# Shaping a nanobody against the protein component of ribonuclease P

The target is the protein component of ribonuclease P from Bacteroidales, part of the enzyme that trims the 5′ ends of precursor tRNAs. The binder is a nanobody (VHH).

Target sequence: MADARPHSLPKSERLCSRKALQRLFTGSRRSVSVFPIRAVFAGSEKPGIRILVSVGKRHFKRAVRRNRVKRQLREAYRLNKQILRDWEGGLDIAFLWNTAEILPTRAVMLKMQHLLHRIHESASPAK

Starting nanobody: QVQLQESGGGLEQPGGSLRLSCATSGVIFSLYDVGWYRQAPGKQRELVATFYSDGIIEYADFVEGRFTISRDNAKNTVYLQMNGLRPEDTAVYYCHADKLNYPGLDLVPYWGQGTQVTVSS

Structure prediction before any mutation:
Amino acid sequence: MADARPHSLPKSERLCSRKALQRLFTGSRRSVSVFPIRAVFAGSEKPGIRILVSVGKRHFKRAVRRNRVKRQLREAYRLNKQILRDWEGGLDIAFLWNTAEILPTRAVMLKMQHLLHRIHESASPAK
Amino acid sequence: QVQLQESGGGLEQPGGSLRLSCATSGVIFSLYDVGWYRQAPGKQRELVATFYSDGIIEYADFVEGRFTISRDNAKNTVYLQMNGLRPEDTAVYYCHADKLNYPGLDLVPYWGQGTQVTVSS
């Protein structure tokens, strides 16, 4: 068994479908936030969970800083994704960074953990 | 252009009430998420309550049913009714609006200047 990517998300967990992204950003989706992370998400016909992390150029002009935050977000998700392991069906999630600050890794971890619990709670019928 | 103007902050006793107002311009409520964040000294900014553009309302866990977000579309105003105030609610409260940006795949945030809420005995 190859162990070539112990710290990265597998390709199957990367959200890259144009239709799914359009749905999340302009169409039917759900939202939760734990500042400075905004999650938008929707059910998917494809099984499994796929994510995107996004850090806008509006917040950081230098790519090195944006990539540092993206890495923090991906790692925080990877270490806490078990919170969503009992989600039924498919799920597409975009995590959007909403500050010009870089936070300590521990802070990003705690906020992602809280955010994933809120996503999990939103699966409950509320109406 | 989006403009957000908060008002209604002040000094209150524990258990008291305040109503915050955010007058908006350039905001279309069906296209923007609009709500309230707060920041206490030495702490990170945190969500209090928001109206998402799809009509769903979210409250932070610490609200514990004490605050109510509402909006008046005719006045382009979003409110936060704060009841049962506690000293730990002391913070600057910011009106905040987000527009989801496609195809850029990011948020376009807008912030008001903030209004101070102070709760002391």
């Amino acid at each position: 068994m190859a162990d070539a990517r112990p710290h990265s998300l597998p390709k199957s967990e990367r959200l890259c479908s144009r239709k799914a992204l359009q749905r999340l950003f302009t169409g039917s989706r759900r939202s939760v936030s734990v500042f400075p992370i905004r999650a938008v998400f929707a059910g998917s016909e494809k099984p499994g969970i796929r994510i995107l992390v996004s850090v806008g150029k509006r917040h950081f002009k230098r790519a090195v800083r944006r990539n540092r935050v993206k890495r923090q977000l991906r790692e925080a998700y990877r270490l806490n994704k078990q919170i969503l392991r009992d989600w039924e069906g498919g799920l597409d999630i975009a995590f959007l960074w909403n500050t010009a600050e870089i936070l300590p890794t521990r802070a990003v971890m705690l906020k992602m953990q809280h955010l994933l619990h809120r996503i999990h709670e939103s699966a409950s019928p509320a109406k | 252009q989006v403009q957000l103007q908060e008002s209604g902050g002040g000094l209150e006793q524990p258990g008291g009430s305040l109503r915050l107002s955010c007058a908006t311009s350039g905001v279309i409520f069906s296209l923007y998420d609009v709500g309230w964040y707060r920041q206490a000294p030495g702490k990170q900014r945190e969500l209090v309550a928001t109206f998402y553009s799809d009509g769903i309302i979210e409250y932070a866990d610490f609200v514990e049913g004490r605050f109510t977000i509402s909006r008046d579309n005719a006045k382009n105003t979003v409110y936060l009714q704060m009841n049962g105030l506690r000293p730990e609610d002391t913070a600057v409260y910011y009106c905040h609006a987000d527009k989801l940006n496609y195809p850029g795949l990011d948020l376009v945030p807008y912030w008001g200047q903030g209004t101070q809420v102070t709760v002391s005995s």

Residues are numbered sequentially along each chain, without an antibody numbering scheme. All structures here are computed, and each outcome is a prediction about binding rather than a measurement.

The site on the target combines a hydrophobic patch (L21, F25 and L96) with basic residues such as R29, R38 and R58. In the starting model, the nanobody's CDR3 loop covers the patch with L100, Y102, L105 and L107, while its D33 and D98 form salt bridges to target R38. CDR2 lies along target R29 to S33, and the framework rests against target F35.

## 1. D54N

The first candidate makes the mutation D54N in CDR2, and it is predicted to be helpful. The aspartate only grazed target R29 and R30, whereas the asparagine hydrogen-bonds to the backbone of R29. An amide can donate a hydrogen bond and a carboxylate cannot, which may explain why the neutral residue does better even beside arginines. N54 is carried forward.

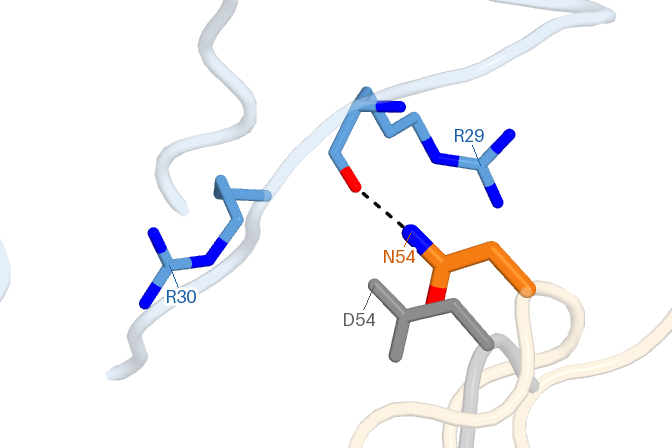
D54N beside target R29 and R30, with the old side chain in gray, the new one in orange and target residues in blue. Each close-up shows one of several predicted models, with close polar atoms joined by dashes; the description keeps to bonds found in a majority of the models.

## 2. Y59L, D98E, N101D and Y102W

Combining Y59L in CDR2 with D98E, N101D and Y102W in CDR3 makes the modelled interaction weaker. Binder E98 keeps the salt bridge to target R38 but no longer lies against it, and W102 extends the tyrosine's contacts to target R18. The other two positions hardly engage the target. Elsewhere, binder E58 loses its salt bridge to target R118. No single mutation can be blamed, and none is kept.

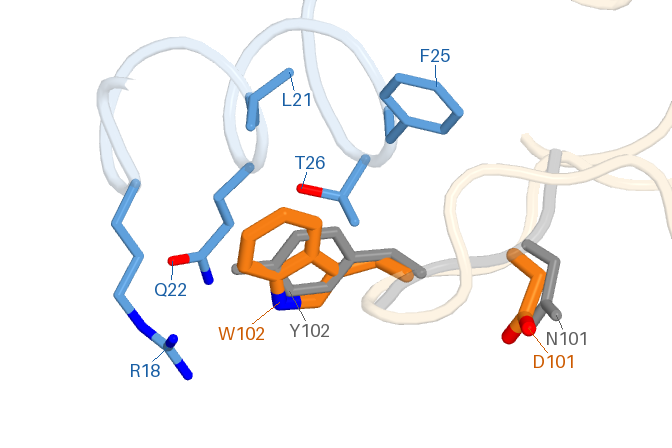
Y102W and N101D with target R18, L21, Q22, F25 and T26.

## 3. Y52E, N101S, Y102F and P109N

Y52E in CDR2, together with N101S, Y102F and P109N in CDR3, is favored by the calculation. Where the binder's Y52 leaned on target S31, the glutamate hydrogen-bonds to it and forms salt bridges with target R29 and R38, a plausible match for this basic surface.

Binder F102 keeps the hydrophobic target residues L21 and F25 while letting go of polar Q22 and T26. Binder N109 settles against target N98, and S101 makes no lasting contact. The credit cannot be divided, and all four mutations join the best design so far.

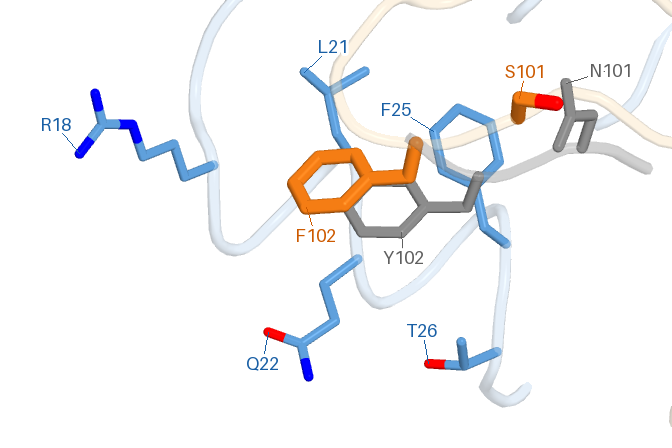
Y102F and N101S near target L21, Q22, F25 and T26.

## 4. D106E

On its own, D106E in CDR3 is predicted to be harmless, leaving binding about the same. The aspartate skimmed target S54, G56 and K57. The longer glutamate rests against K57 but forms no salt bridge, perhaps why the extra reach counts for little. The best design so far keeps D106.

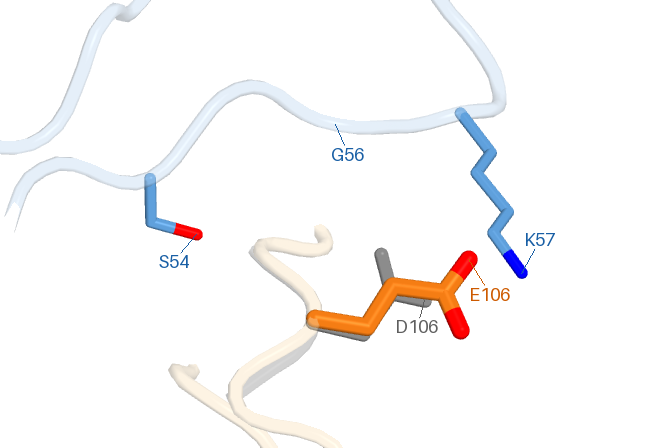
D106E alongside target S54, G56 and K57.

## 5. L107V

With L107V in CDR3, the modelled interaction gets much weaker. Leucine sat against target L96 and W97; valine keeps L96 but trades W97 for N98. The nanobody also shifts on the target, and despite some new contacts, its E52 loses the salt bridge to target R38. The shorter, β-branched side chain probably cannot fill the same space without moving its surroundings. L107 stays.

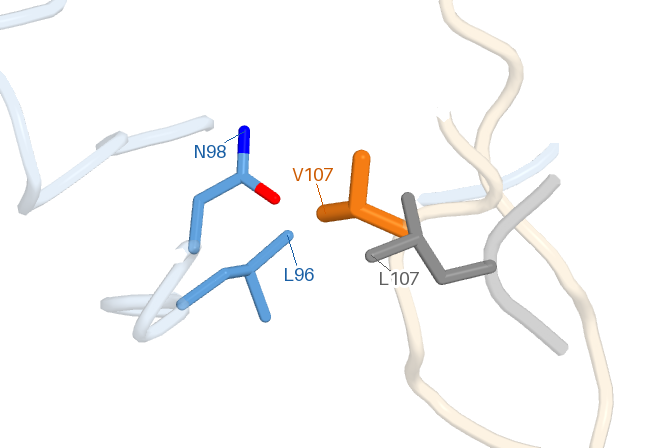
L107V with target L96 and N98, the old binder superimposed on the new pose.

## 6. L31S, E52H and D106E

This candidate carries L31S in CDR1, E52H in CDR2 and D106E in CDR3, a set predicted to be helpful. Histidine gives up the glutamate's salt bridges but hydrogen-bonds to target R29 and S31. Nearby, binder E58 gains contact with target R30 and hydrogen bonds to target S31.

Binder position 31 has no stable contact before or after, and E106 again meets target K57. Since D106E alone changed little, the rearranged CDR2 contacts are a likely explanation, though E52H is not tested separately. All three mutations are carried forward.

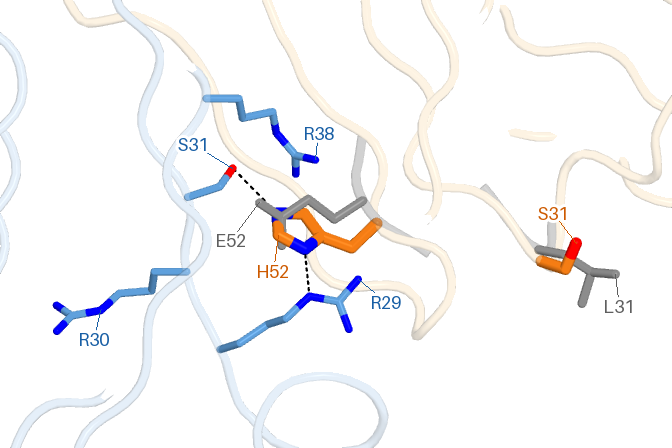
E52H and L31S with target R29, R30, S31 and R38.

## 7. L100K, F102L, L105F and Y110F

The calculation disfavors the CDR3 mutations L100K, F102L, L105F and Y110F. Lysine gains a hydrogen bond to target S54 but leaves L96. Binder L102 retains only target Q22, and F105 loses the leucine's hold on target L21, L52 and S54. Binder F110 meets target R58 as the tyrosine did. Poorer coverage of the hydrophobic patch is the likely cost, and the candidate is dropped.

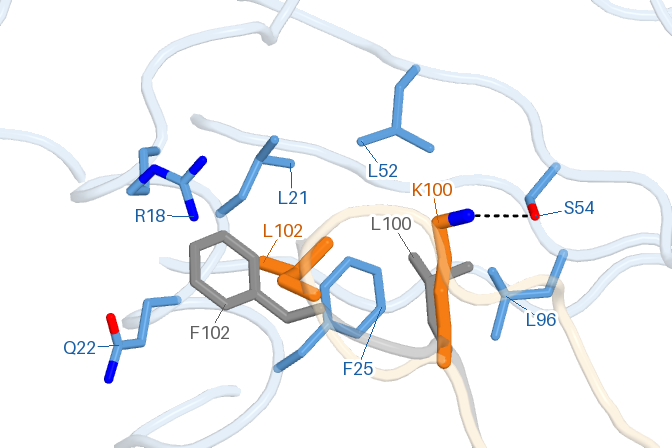
L100K and F102L among target L21, Q22, F25, S54 and L96.

## 8. H52T, L100P and N109S

H52T in CDR2 with L100P and N109S in CDR3 is predicted to be very harmful. Threonine lacks the histidine's hydrogen bonds to target R29 and S31, and serine moves from target N98 to H59. Proline still touches target F25 and L96, though it may constrain the loop unfavorably. Binder E58 and D98 also lose hydrogen bonds, so the damage may be spread out. The best design so far stands.

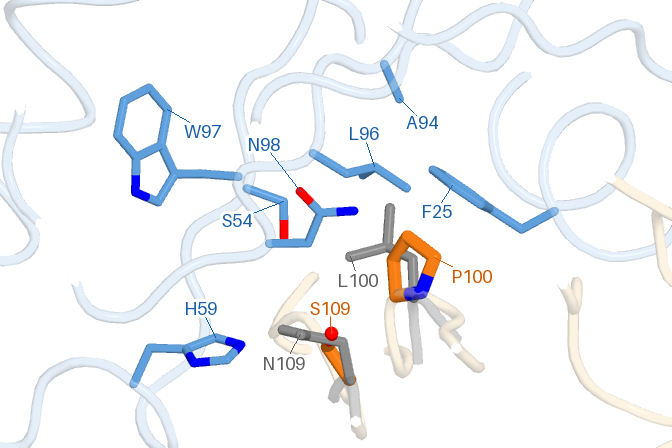
L100P and N109S with target F25, H59, L96 and N98.

## 9. E58H, L105Y, L107M and N109Q

Here E58H in CDR2 accompanies L105Y, L107M and N109Q in CDR3, and the modelled interaction becomes far weaker. Histidine loses the glutamate's hydrogen bonds to target S31. Binder Y105 and M107 preserve their backbone bonds to target S54, but the tyrosine no longer reaches target L52 and the methionine loses target V55. Glutamine's new bond to the backbone of target W97 apparently cannot compensate. Nothing is kept.

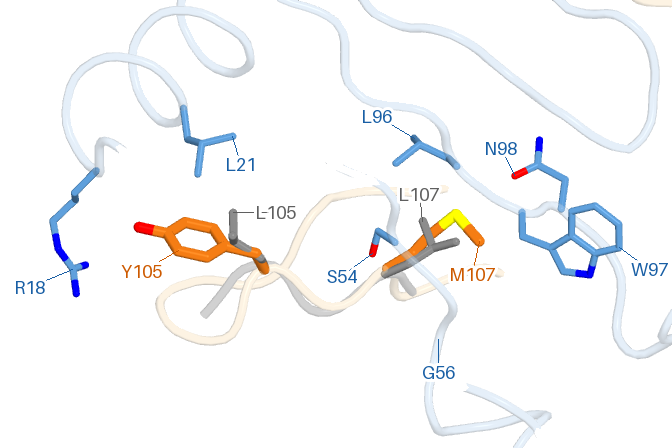
L107M and L105Y near target L21, S54, L96 and W97.

## 10. D33W, E58T and N109Y

D33W in CDR1, E58T in CDR2 and N109Y in CDR3 are together disfavored by the calculation. Tyrosine adds hydrogen bonds to the backbone of target T99 and A100. However, tryptophan replaces salt bridges to target R29 and R38 with uncharged contact, and threonine scarcely reaches target S31. Losing these acidic side chains on a basic surface may outweigh the additions, and the set is discarded.

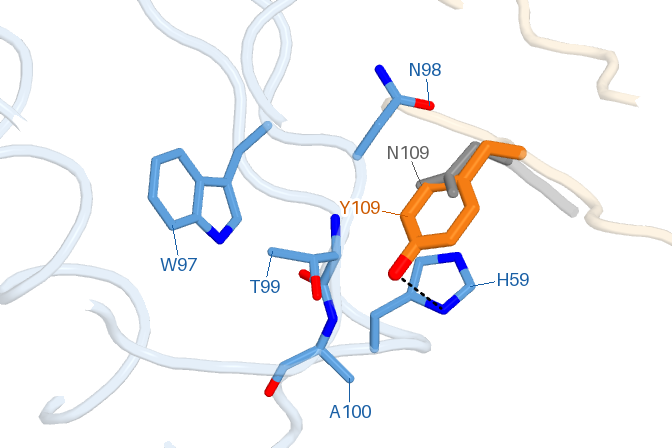
N109Y with target H59, W97, N98, T99 and A100.

## 11. S53T, E58I, L100I and E106Q

Pairing S53T and E58I in CDR2 with L100I and E106Q in CDR3 is predicted to be severely harmful. The nanobody cannot be placed reliably on the target, so there are no trustworthy new contacts to explain the result. Isoleucine could not make the side-chain hydrogen bonds of binder E58 to target S31, but that is only one possible cause. The best design so far is unchanged.

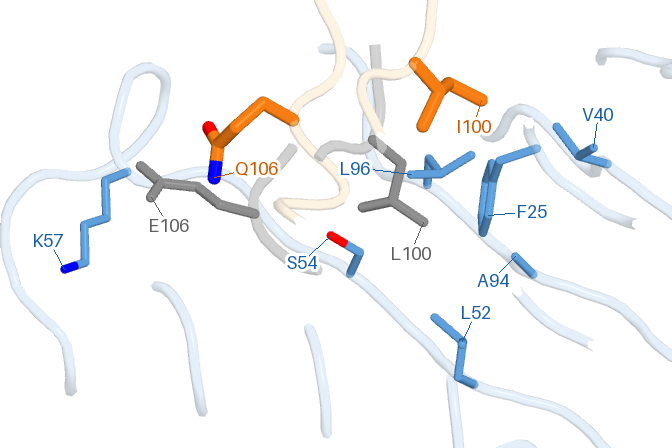
L100I and E106Q with target F25, S54, K57 and L96.

## 12. D33S, L105I, V108I and Y110F

After D33S in CDR1 and L105I, V108I and Y110F in CDR3, the modelled interaction is much weaker. The conservative CDR3 mutations keep their contacts, and I105 even adds target F25. Serine, though, loses the salt bridges to target R29 and R38, and binder H52 loses its bond to R29. The missing charge is the leading suspect, although it is not isolated. These mutations are left behind.

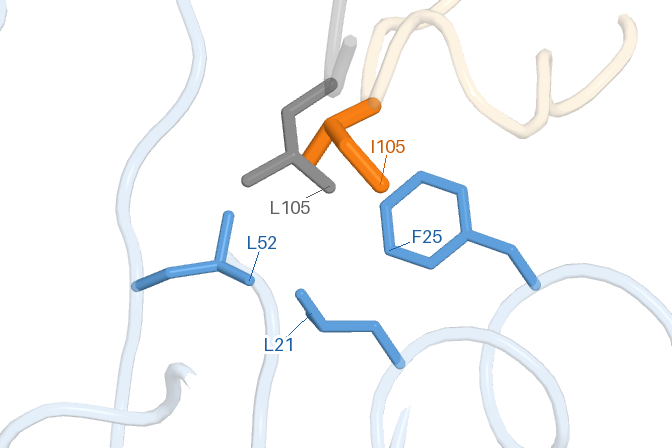
L105I against target L21, F25 and L52.

## 13. D98F

The single CDR3 mutation D98F is predicted to be harmful. Aspartate formed a salt bridge with target R38 and a hydrogen bond with target N98. Phenylalanine instead nestles among target R38, V40 and L96, and binder D33 loses its own bridge to R38. New hydrogen bonds from binder Y37 and T50 to that arginine seem a poor substitute for charge pairing. D98 is retained.

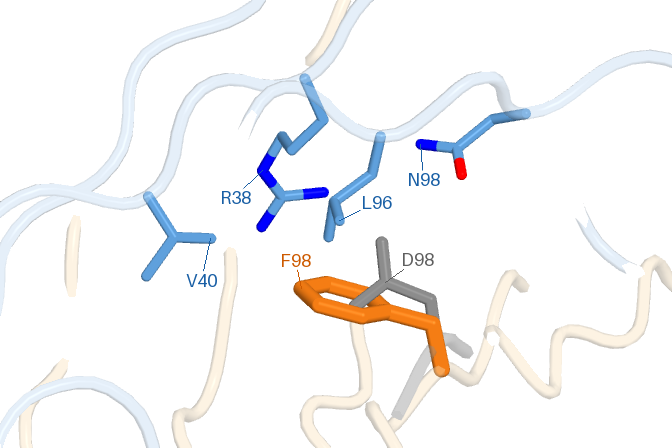
D98F with target R38, V40, L96 and N98.

## 14. D98L

D98L, at the same CDR3 position, is strongly disfavored by the calculation. Leucine touches target R38 but offers neither the salt bridge nor the hydrogen bond. Further along the loop, binder L105 leaves target L52, and binder L107 loses its backbone bond to target S54. Leucine also lacks the phenylalanine's extra hydrophobic contacts, which may explain the larger penalty. The aspartate stays.

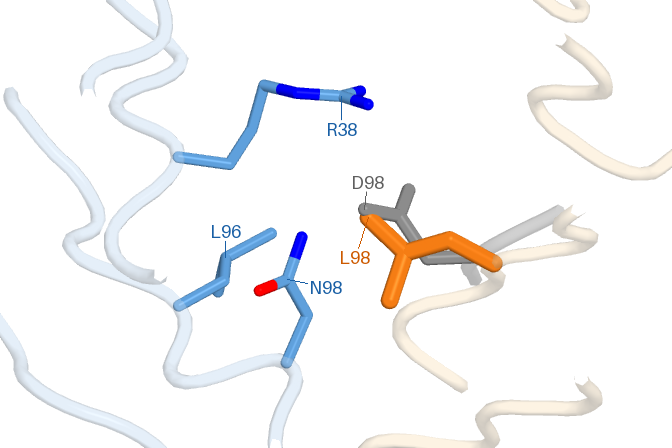
D98L beside target R38, L96 and N98.

## 15. T50I, E106K, L107P and Y110F

T50I in CDR2 plus E106K, L107P and Y110F in CDR3 greatly weakens the modelled interaction. Proline, which has no backbone NH, loses the hydrogen bond to target S54 along with contacts to target V55, L96 and W97. Lysine disengages from target K57, possibly through charge repulsion. Binder I50 gains contact with target S31 and R38, and F110 stays on target R58, but the candidate is not kept.

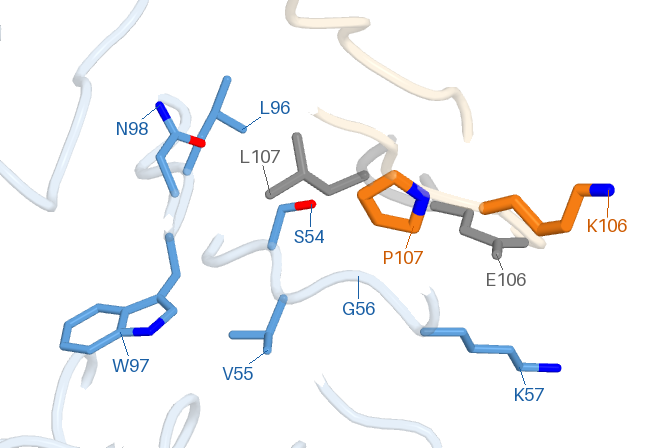
L107P and E106K with target S54, V55, G56, K57, L96 and W97.

## 16. H52Y, F102Y and N109P

H52Y in CDR2 and F102Y and N109P in CDR3 restore starting residues, and together they are predicted to be very harmful. Binder Y52 leans on target S31 without the histidine's hydrogen bonds. Binder Y102 exchanges target R18 for T26, and P109 adds a backbone bond to target R58. The framework also loses contacts to target S33, suggesting a poorer fit along that strand. The best design so far remains in place.

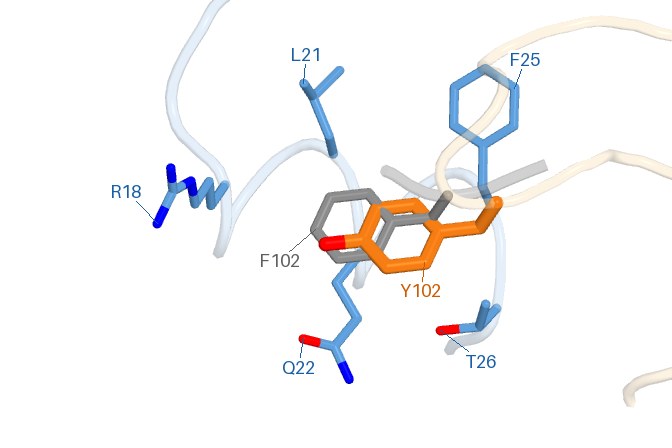
F102Y near target R18, L21, Q22, F25 and T26.

## 17. S101N, F102Y and N109P

The CDR3 reversions S101N, F102Y and N109P are heavily disfavored by the calculation. Binder N101 only brushes target F25, Y102 again swaps target R18 for T26, and P109 loosens its contact with target N98. The nanobody shifts, and its H52, though unmutated, loses the bonds to target R29 and S31. This candidate and the previous one share F102Y and N109P, which casts suspicion on the pair without separating them. No reversion is kept.

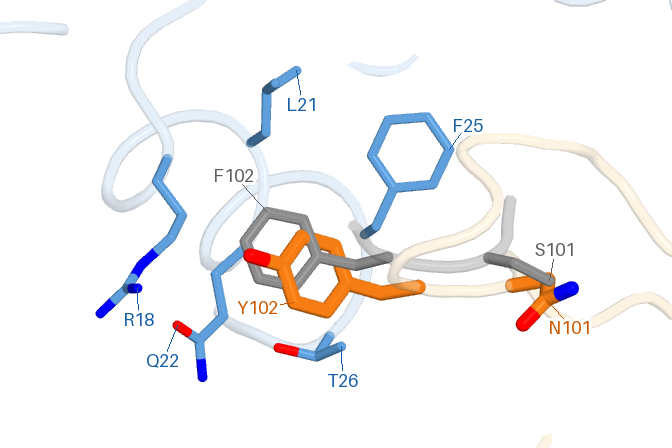
F102Y and S101N with target R18, L21, Q22, F25 and T26.

## What this target wants from a binder

The best design overall is candidate 6, predicted to bind far better than the starting nanobody. It carries L31S, Y52H, D54N, N101S, Y102F, D106E and P109N, and its interface is modelled with confidence.

Final nanobody: QVQLQESGGGLEQPGGSLRLSCATSGVIFSSYDVGWYRQAPGKQRELVATFHSNGIIEYADFVEGRFTISRDNAKNTVYLQMNGLRPEDTAVYYCHADKLSFPGLELVNYWGQGTQVTVSS

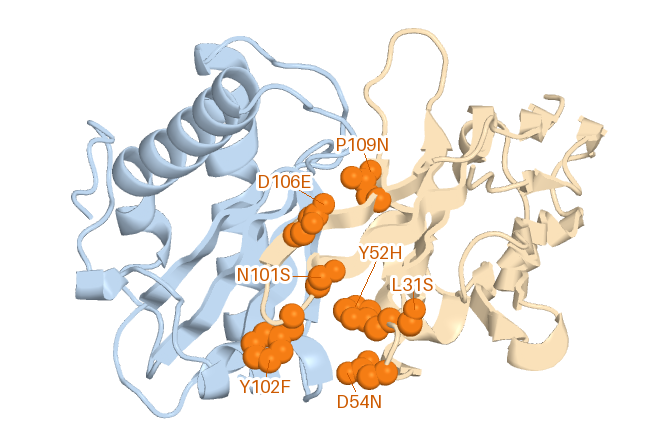
The final complex, with the target in pale blue, the binder in pale orange and side chains that differ from the start as orange spheres.

The predictions favor acidic partners for target R38, supplied by binder D33 and D98. The evidence is most direct at position 98, where both hydrophobic replacements are disfavored on their own. Along target G27 to S31, they favor well-placed hydrogen bonds from binder H52, N54 and E58, with N54 bonding to the backbone of target G27 in the final model. More negative charge is not automatically better there, since neutral asparagine is preferred to aspartate at binder position 54.

Over the hydrophobic patch, the favored binder residues are L100, F102, L105 and L107, with the backbones of the last two bonded to target S54. Leucine at 107 has the clearest support, because even valine carries a large predicted penalty. Around this core, binder N109 meets target N98, the framework covers target S33 and F35, and binder position 106 accepts either acidic residue.

The predictions argue against removing the acids that face target R38 or shortening binder L107. Less directly, through mutations made in groups, they also discourage proline at binder positions 100, 107 and 109, aromatics at 105, and replacements that break the hydrogen bonds of H52 or E58.